Q: The target is a DUF2007 domain-containing protein from Thermonema.

Target sequence: MQWQTVYQTPYPHRAGIVQQILLERGIQSVILDKKDSMYGLWGELEVQVHPMDVIRALKIVRYEISFEQSDEESL

Starting antibody Fv, each chain numbered sequentially: VH: QVQLVQSGAEVRKPGASVKVSCKASGDDVLRYSFSWVRQAPGQGLEWMGSIDLVQDMTAYAQKFQGRVTITADESTSTAYMELSSLRSEDTAIYYCARYYLFGVYPDSWGKGTLVTVSS VL: DIQMTQSPSTLSASIGDRVTITCRASEGISTNLAWYQQKPGKAPKLLIYKASTLQSGAPSRFSGSGSGTDFTLTISSLQPDDFATYYCQQASYGSITFGGGTKLEIK

This is the structural model for those sequences.
Amino acid sequence: MQWQTVYQTPYPHRAGIVQQILLERGIQSVILDKKDSMYGLWGELEVQVHPMDVIRALKIVRYEISFEQSDEESL
Amino acid sequence: QVQLVQSGAEVRKPGASVKVSCKASGDDVLRYSFSWVRQAPGQGLEWMGSIDLVQDMTAYAQKFQGRVTITADESTSTAYMELSSLRSEDTAIYYCARYYLFGVYPDSWGKGTLVTVSS
Amino acid sequence: DIQMTQSPSTLSASIGDRVTITCRASEGISTNLAWYQQKPGKAPKLLIYKASTLQSGAPSRFSGSGSGTDFTLTISSLQPDDFATYYCQQASYGSITFGGGTKLEIK
């Protein structure tokens, strides 16, 4: 079973926050850095989950997680 | 298996705007993102922009930045593309295409919407 | 945006011929390249993705190769159904870019 991407970002701290929130909801994930293989439209870091968790994870990302430009810059 | 149904042909005058729709059916809309690609008569394919519903993000080709707005309505599984300040060069078939789970290659295409801009 | 230069723009060939179409990216895109076939009045159809992976249902006479900046689509033995226009496409660095197309015509 290939793990599937549910979040894509160029920002390491955003990927970490997504992973943490998914874990709090009982979903394990990995963060992959696609440096030299393939770039997505939204960044080279991917948060991936088990296929059985994909729909739950997508809903969490969509409805429970948001970032603003100022949040990124405050770090 | 997935059908992308686009709105019908449009005729506009220069300076006007047009909004084209693309409804996806049969699948959970969060699994996909949408792109808009146009093709003028006898010409090649031009990417205009894309929208990702999960992350609520859009990307636009530089050529269209400032004139194109891409939106989506999750509740109706419909993506929209609005092109403003129309010129005769904007006469083209406008395709929507669907991308699977952050993929970079569309796996299905709508049949296209002809937009004619006549001066 | 990354520019994609596709050549030739028009190619005349006979049934049974081996043909080669090339695409060059202005920057390295690894293997992030797809090939599409388009017939008049129809939407494009994906043939090859990741530079060399044949899409399910595409004929085995189509093959793709290359990485970095230089890419090739090959049709090993032309069939009547292959007369169409072919496009390469990349998706890197927040943009999608198509090549200018190659119209494959019967000689």

A: All structures and binding effects here are a model's presumably reasonable predictions, not measurements.

Q: Round 1 is light-chain A91->G, where alanine grazes target Y39. Is binding tightened or loosened?

A: Loosened, the prediction suggests. Glycine only brushes target Y39 and G40, and its flexibility may unsettle the loop.

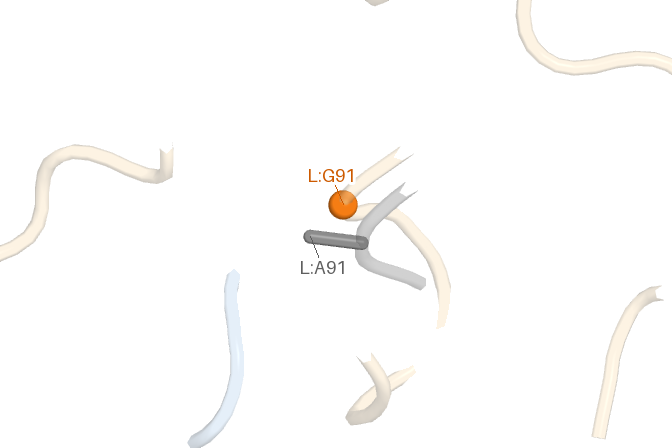
Light-chain A91->G, old side chain gray and new orange, with no target residue (otherwise blue) near enough to draw. Here and below, any dashes link polar atoms that lie close in one sampled model; the discussion ignores those that don't recur across predictions.

Q: Round 2 combines heavy-chain S50->F, A59->G and Y105->F with light-chain Y93->L. Heavy-chain A59 rests on target W42; the others make little contact. How does affinity compare with the starting design, still the incumbent?

A: It is predicted to fall far short. No reliable pose emerges, so no single substitution can be blamed.

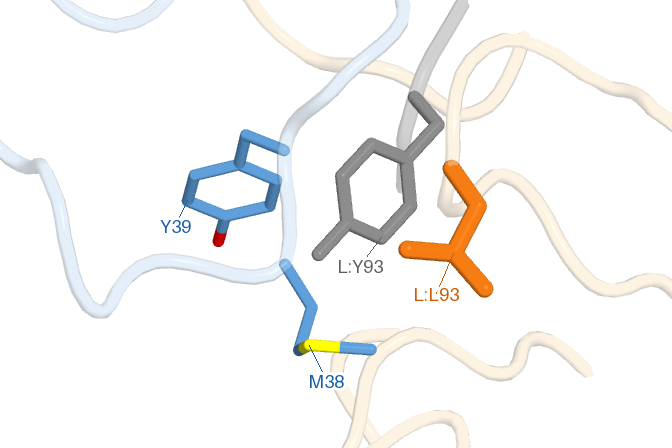
Light-chain Y93->L with target M38 and Y39.

Q: Round 3 makes heavy-chain V54->Y and F102->W, and light-chain I96->V. The valine meets target L58 and V61, the phenylalanine target T5 through Q8 and W42, and the isoleucine target L41. Is affinity lost?

A: Yes, the computed loss is large and the pose uncertain. Resizing three packed side chains may spoil the fit.

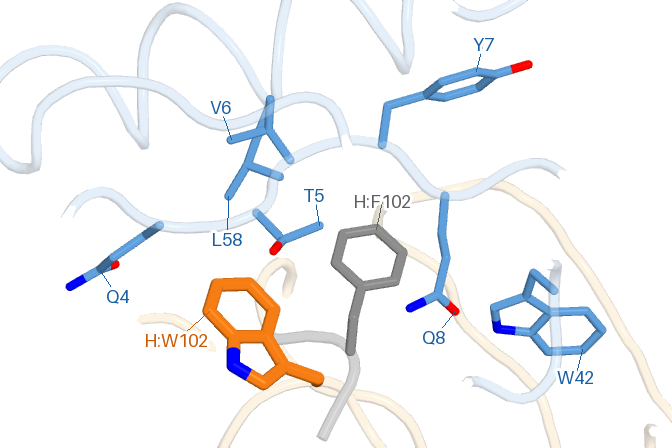
Heavy-chain F102->W, overlaid on the earlier pose, with target Q4 through Q8, W42 and L58.

Q: Round 4 repeats heavy-chain V54->Y with heavy-chain L101->S and light-chain G94->Y. The leucine lies against target Q4; the glycine skims target G40 and L41. Tighter or looser?

A: Much looser in the model, with no dependable pose. Both variants carrying that heavy-chain tyrosine fare badly, hinting at crowding, but neither isolates it.

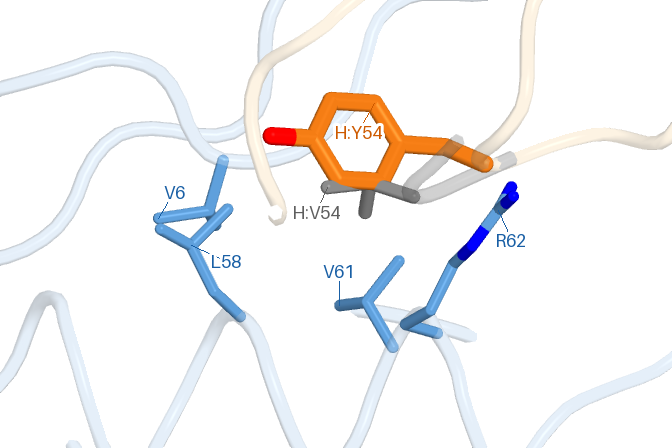
Heavy-chain V54->Y with target V6, L58, V61 and R62.

Q: Round 5 is heavy-chain L30->Y, in CDR-H1, where leucine sits against target K59 and R62. How does it compare?

A: Predicted affinity falls short of the incumbent's. Tyrosine only grazes target L58, K59, R62 and Y63, so its ring probably fits this helical surface less snugly.

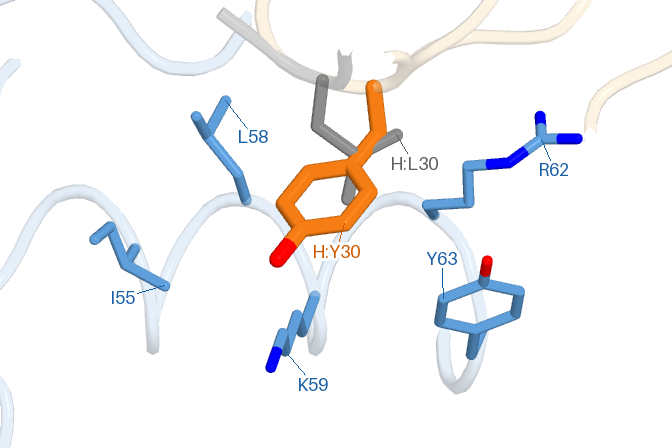
Heavy-chain L30->Y with target I55, L58, K59, R62 and Y63.

Q: Round 6 joins heavy-chain R31->G and L53->I to light-chain A91->Q and S95->Y. The arginine contacts target I55, the leucine's backbone hydrogen-bonds to target R62, and the light-chain pair brush target Y39 and L41. Does affinity drop?

A: Yes, steeply, by prediction. Without a trustworthy pose, contacts cannot explain why.

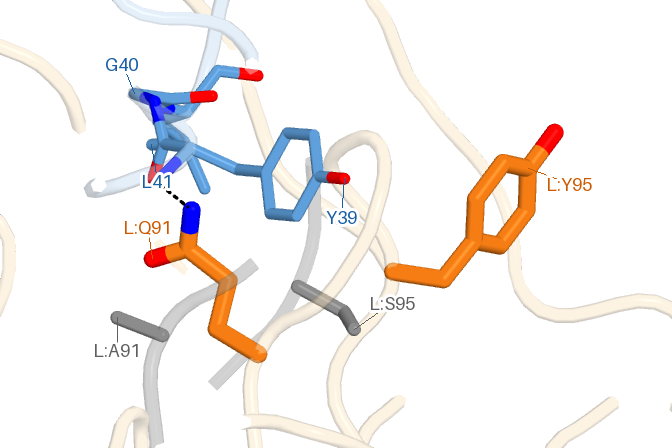
Light-chain A91->Q and S95->Y with target Y39, G40 and L41.

Q: Round 7 brings heavy-chain D28->M and Q55->F, plus light-chain S95->A. The glutamine lies on target Y7 and hydrogen-bonds to target Q8's backbone; the others scarcely reach the target. Does binding tighten?

A: It is predicted to loosen greatly, leaving the pose unclear. Phenylalanine's side chain cannot make that hydrogen bond, one possible cause.

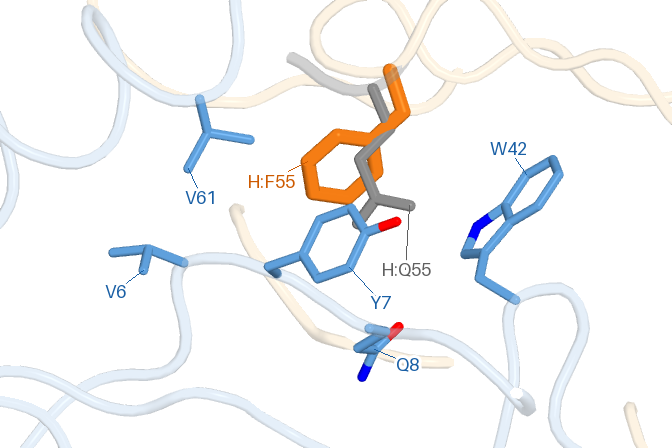
Heavy-chain Q55->F with target V6, Y7, Q8, W42 and V61.

Q: Round 8 is light-chain S92->N, where serine lightly touches target Y39. How does it measure up?

A: Modelled affinity closely matches the incumbent's, and the substitution is not kept. Asparagine finds no lasting contact, though heavy-chain A59 gains packing with target L41. The serine apparently contributes little here.

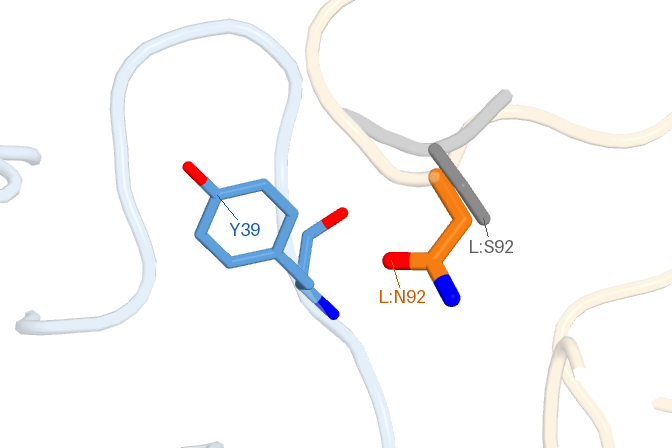
Light-chain S92->N with target Y39.

Q: Round 9 combines heavy-chain Y105->H with light-chain A91->D, S92->D and G94->V. The tyrosine lacks stable contact; the light-chain trio skim the target's Y39 to L41 loop. Is affinity lost?

A: Yes, heavily in the model, with no settled pose. Adjacent carboxylates may be costly to bury against this largely nonpolar stretch, though neither is tested alone.

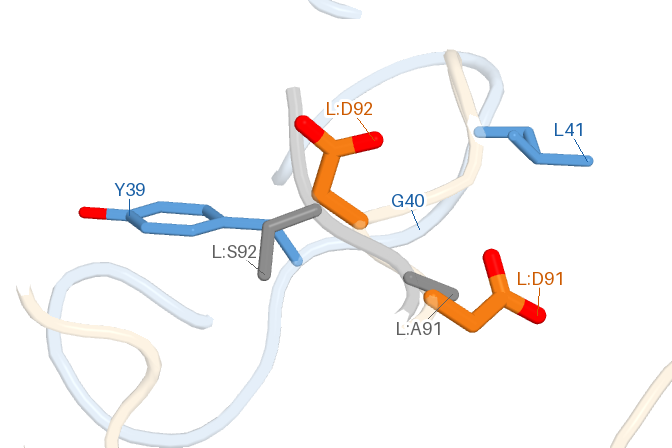
Light-chain S92->D and A91->D, overlaid on the earlier pose, with target Y39, G40 and L41.

Q: Round 10 is heavy-chain L30->D, replacing the leucine against target K59 and R62. Tightened or loosened?

A: Greatly loosened, by the look of the prediction, and no pose is convincing. Together with the tyrosine result, this suggests the site prefers aliphatic packing along the lysine and arginine stems, despite their positive charges.

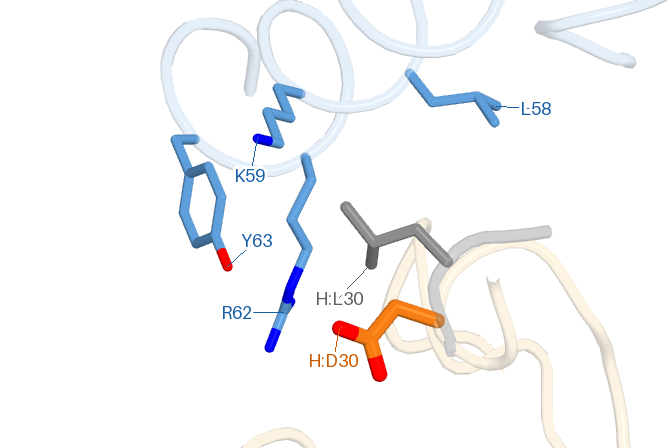
Heavy-chain L30->D, overlaid on the earlier pose, with target L58, K59, R62 and Y63.

Q: Round 11 is heavy-chain D52->Q, in CDR-H2, where aspartate rests against target W42. How does it compare?

A: It outperforms the incumbent in predicted affinity and replaces it. Glutamine keeps that contact, and heavy-chain A59 gains target L41. A neutral amide is probably easier than a charge to bury beside tryptophan.

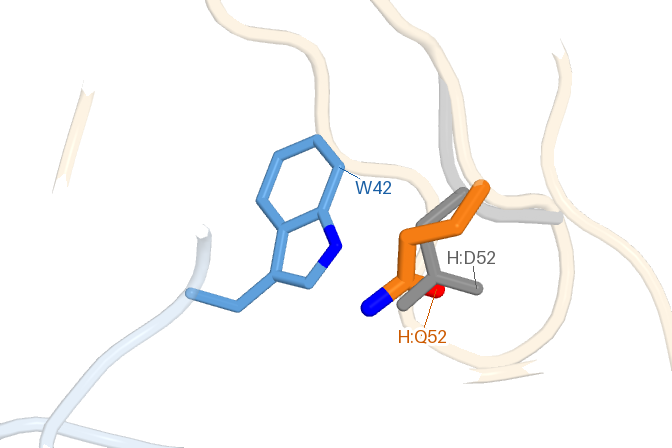
Heavy-chain D52->Q with target W42.

Q: Round 12 makes light-chain S30->Q, A91->G and Y93->A. In the new incumbent, the serine grazes target D36 and the alanine has no stable contact. The tyrosine contacts target P10, W42 and G43, and bonds backbone to backbone with target G40. Is affinity lost?

A: No, computed affinity rises, and all three carry forward. Light-chain Q30 meets target M38, light-chain G91 brushes target Y39, and light-chain A93 pairs backbones with that tyrosine, while light-chain G94 loses its backbone bond to target L41. The glycine substitution hurts alone in round 1, so its companions or the changed background may compensate.

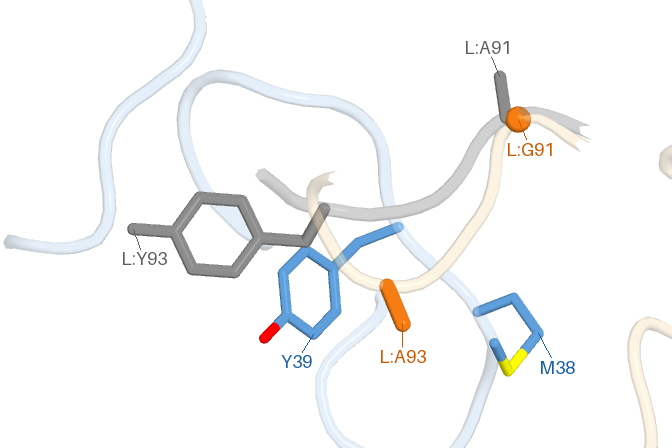
Light-chain Y93->A and A91->G with target M38 and Y39, the old binder overlaid on the new pose.

Q: Round 13 is heavy-chain L53->P, where the backbone hydrogen-bonds to target R62. Tighter or looser?

A: Looser, as modelled. The bond disappears, proline only grazes target R62, and heavy-chain L30 loses target K59. Proline's ring likely constrains the backbone unfavorably.

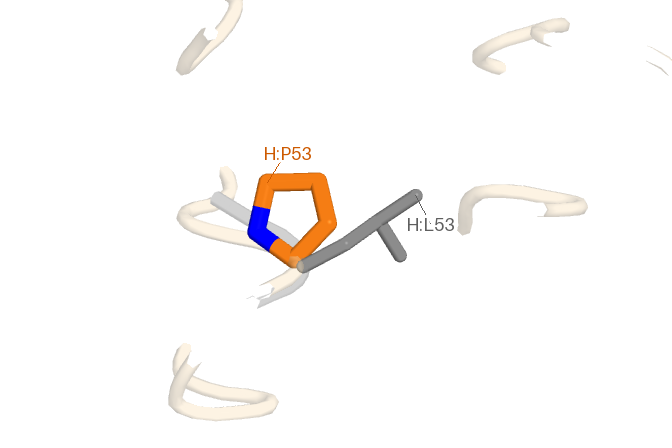
Heavy-chain L53->P, with no target residue near enough to draw.

Q: Round 14 combines heavy-chain Y99->Q and Y100->S with light-chain Q30->S and A93->K. Heavy-chain Y99 lacks steady contact, heavy-chain Y100 hydrogen-bonds to target Q4, and the light-chain pair hold target M38 and Y39. How does it fare?

A: It beats the incumbent in predicted affinity, and all four are kept. Neither new heavy-chain residue holds the target, and light-chain S30 merely brushes it. Light-chain K93 keeps the backbone bond and lies against target S37 and Y39.

Elsewhere, heavy-chain D56 gains a salt bridge to target R62 and light-chain G94 a backbone bond to target G40, while heavy-chain L30 and R31 release target K59 and I55, respectively. The gains plausibly outweigh the losses, but no substitution earns sole credit.

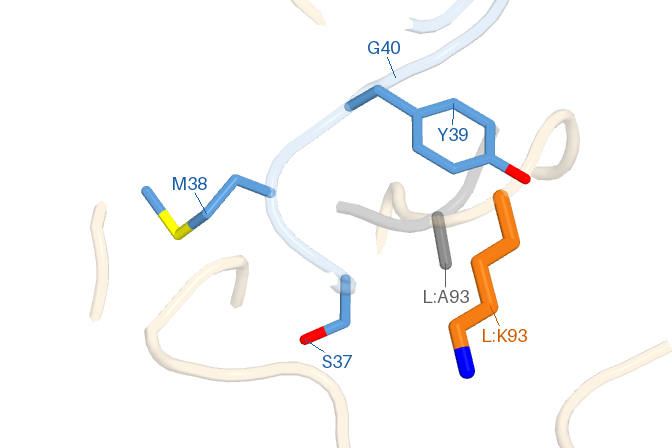
Light-chain A93->K with target S37 through G40.

Q: Round 15 makes heavy-chain F102->M and light-chain S30->V and N32->M. The phenylalanine covers target T5 through Q8 and W42. The serine grazes target S37 and M38; the asparagine hydrogen-bonds to the former's backbone and contacts the latter. Does affinity fall?

A: Yes, by prediction. Heavy-chain M102 misses target V6 and W42. Light-chain V30 packs against target S37 and M38, and light-chain M32 against target M38 and Y39, without the hydrogen bond. The added packing seemingly cannot repay losing both ring and bond.

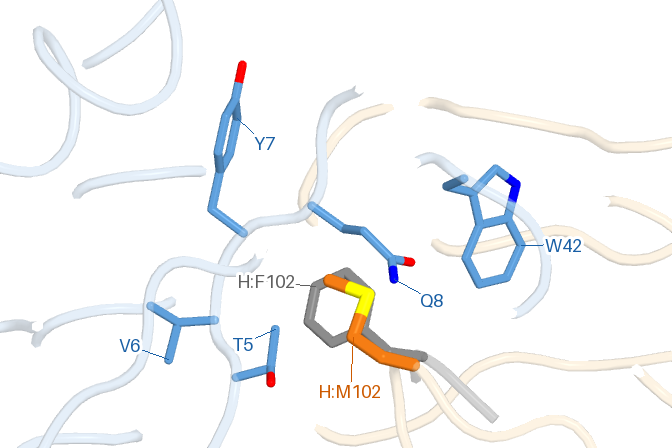
Heavy-chain F102->M with target T5 through Q8 and W42.

Q: Round 16 is heavy-chain V104->T, in CDR-H3, where valine contacts target G40 and L41. Tightened or loosened?

A: Seemingly neither in the model, so the incumbent stays. Threonine keeps both contacts, probably because it shares valine's branched shape.

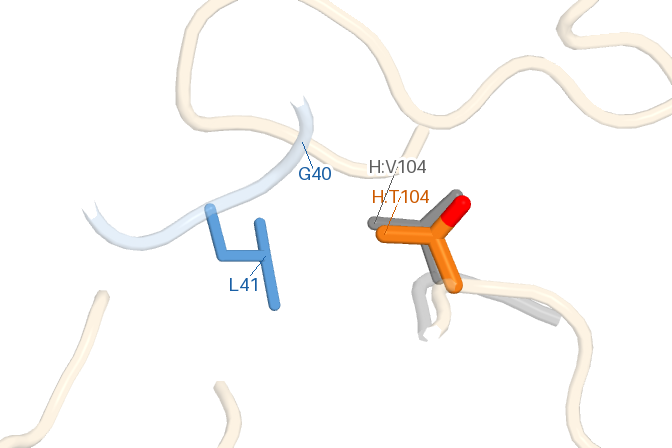
Heavy-chain V104->T with target G40 and L41.

Q: Round 17 joins heavy-chain S50->T and L53->F to light-chain G28->N and S92->N. Heavy-chain S50 contacts target W42, and heavy-chain L53's backbone bonds to target R62. Light-chain G28 grazes target S37, whose backbone now hydrogen-bonds to light-chain S92. How does it compare?

A: Expected affinity falls short. Threonine adds target L41, and phenylalanine keeps the bond while packing against target R62. However, light-chain N28 lacks steady contact, light-chain N92 meets target S37 without the hydrogen bond, and heavy-chain E74 loses packing with target Y63. Those losses may dominate.

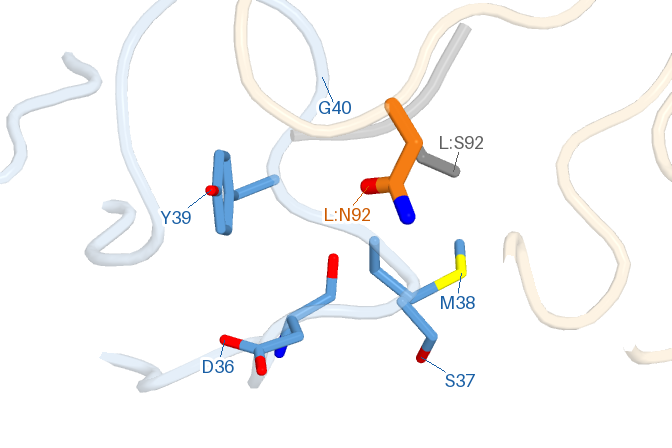
Light-chain S92->N with target D36 through G40.

Q: Which design is best overall?

A: The round 14 design, predicted to bind far better than the start, with a confidently modelled interface. Its net substitutions are heavy-chain D52->Q, Y99->Q and Y100->S, and light-chain A91->G and Y93->K.

Its sequence: VH: QVQLVQSGAEVRKPGASVKVSCKASGDDVLRYSFSWVRQAPGQGLEWMGSIQLVQDMTAYAQKFQGRVTITADESTSTAYMELSSLRSEDTAIYYCARQSLFGVYPDSWGKGTLVTVSS VL: DIQMTQSPSTLSASIGDRVTITCRASEGISTNLAWYQQKPGKAPKLLIYKASTLQSGAPSRFSGSGSGTDFTLTISSLQPDDFATYYCQQGSKGSITFGGGTKLEIK

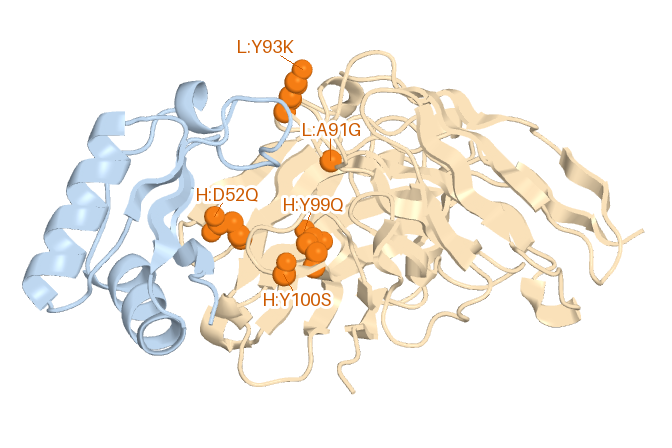
The final complex, target pale blue and binder pale orange, with side chains differing from the start as orange spheres.

Q: What does this target want from a binder?

A: Around the target's T5 to Q8 strand and W42, the predictions favor an aromatic ring at heavy-chain F102 and neutral amides at heavy-chain Q52 and Q55. On the target helix, they favor aliphatic heavy-chain L30 and V54, with target R62 held by acidic heavy-chain D56 and E74 and the backbone of heavy-chain L53. The target's S37 to L41 loop offers its backbone for hydrogen bonds with light-chain N32, S92, K93 and G94, and takes branched side chains at light-chain I96 and heavy-chain V104, where threonine also serves.

Single substitutions argue against tyrosine or aspartate at heavy-chain 30, aspartate at heavy-chain 52 and proline at heavy-chain 53. Less certainly, the combined rounds disfavor extra bulk at heavy-chain 54, acids facing the target loop, and trading hydrogen bonds for packing.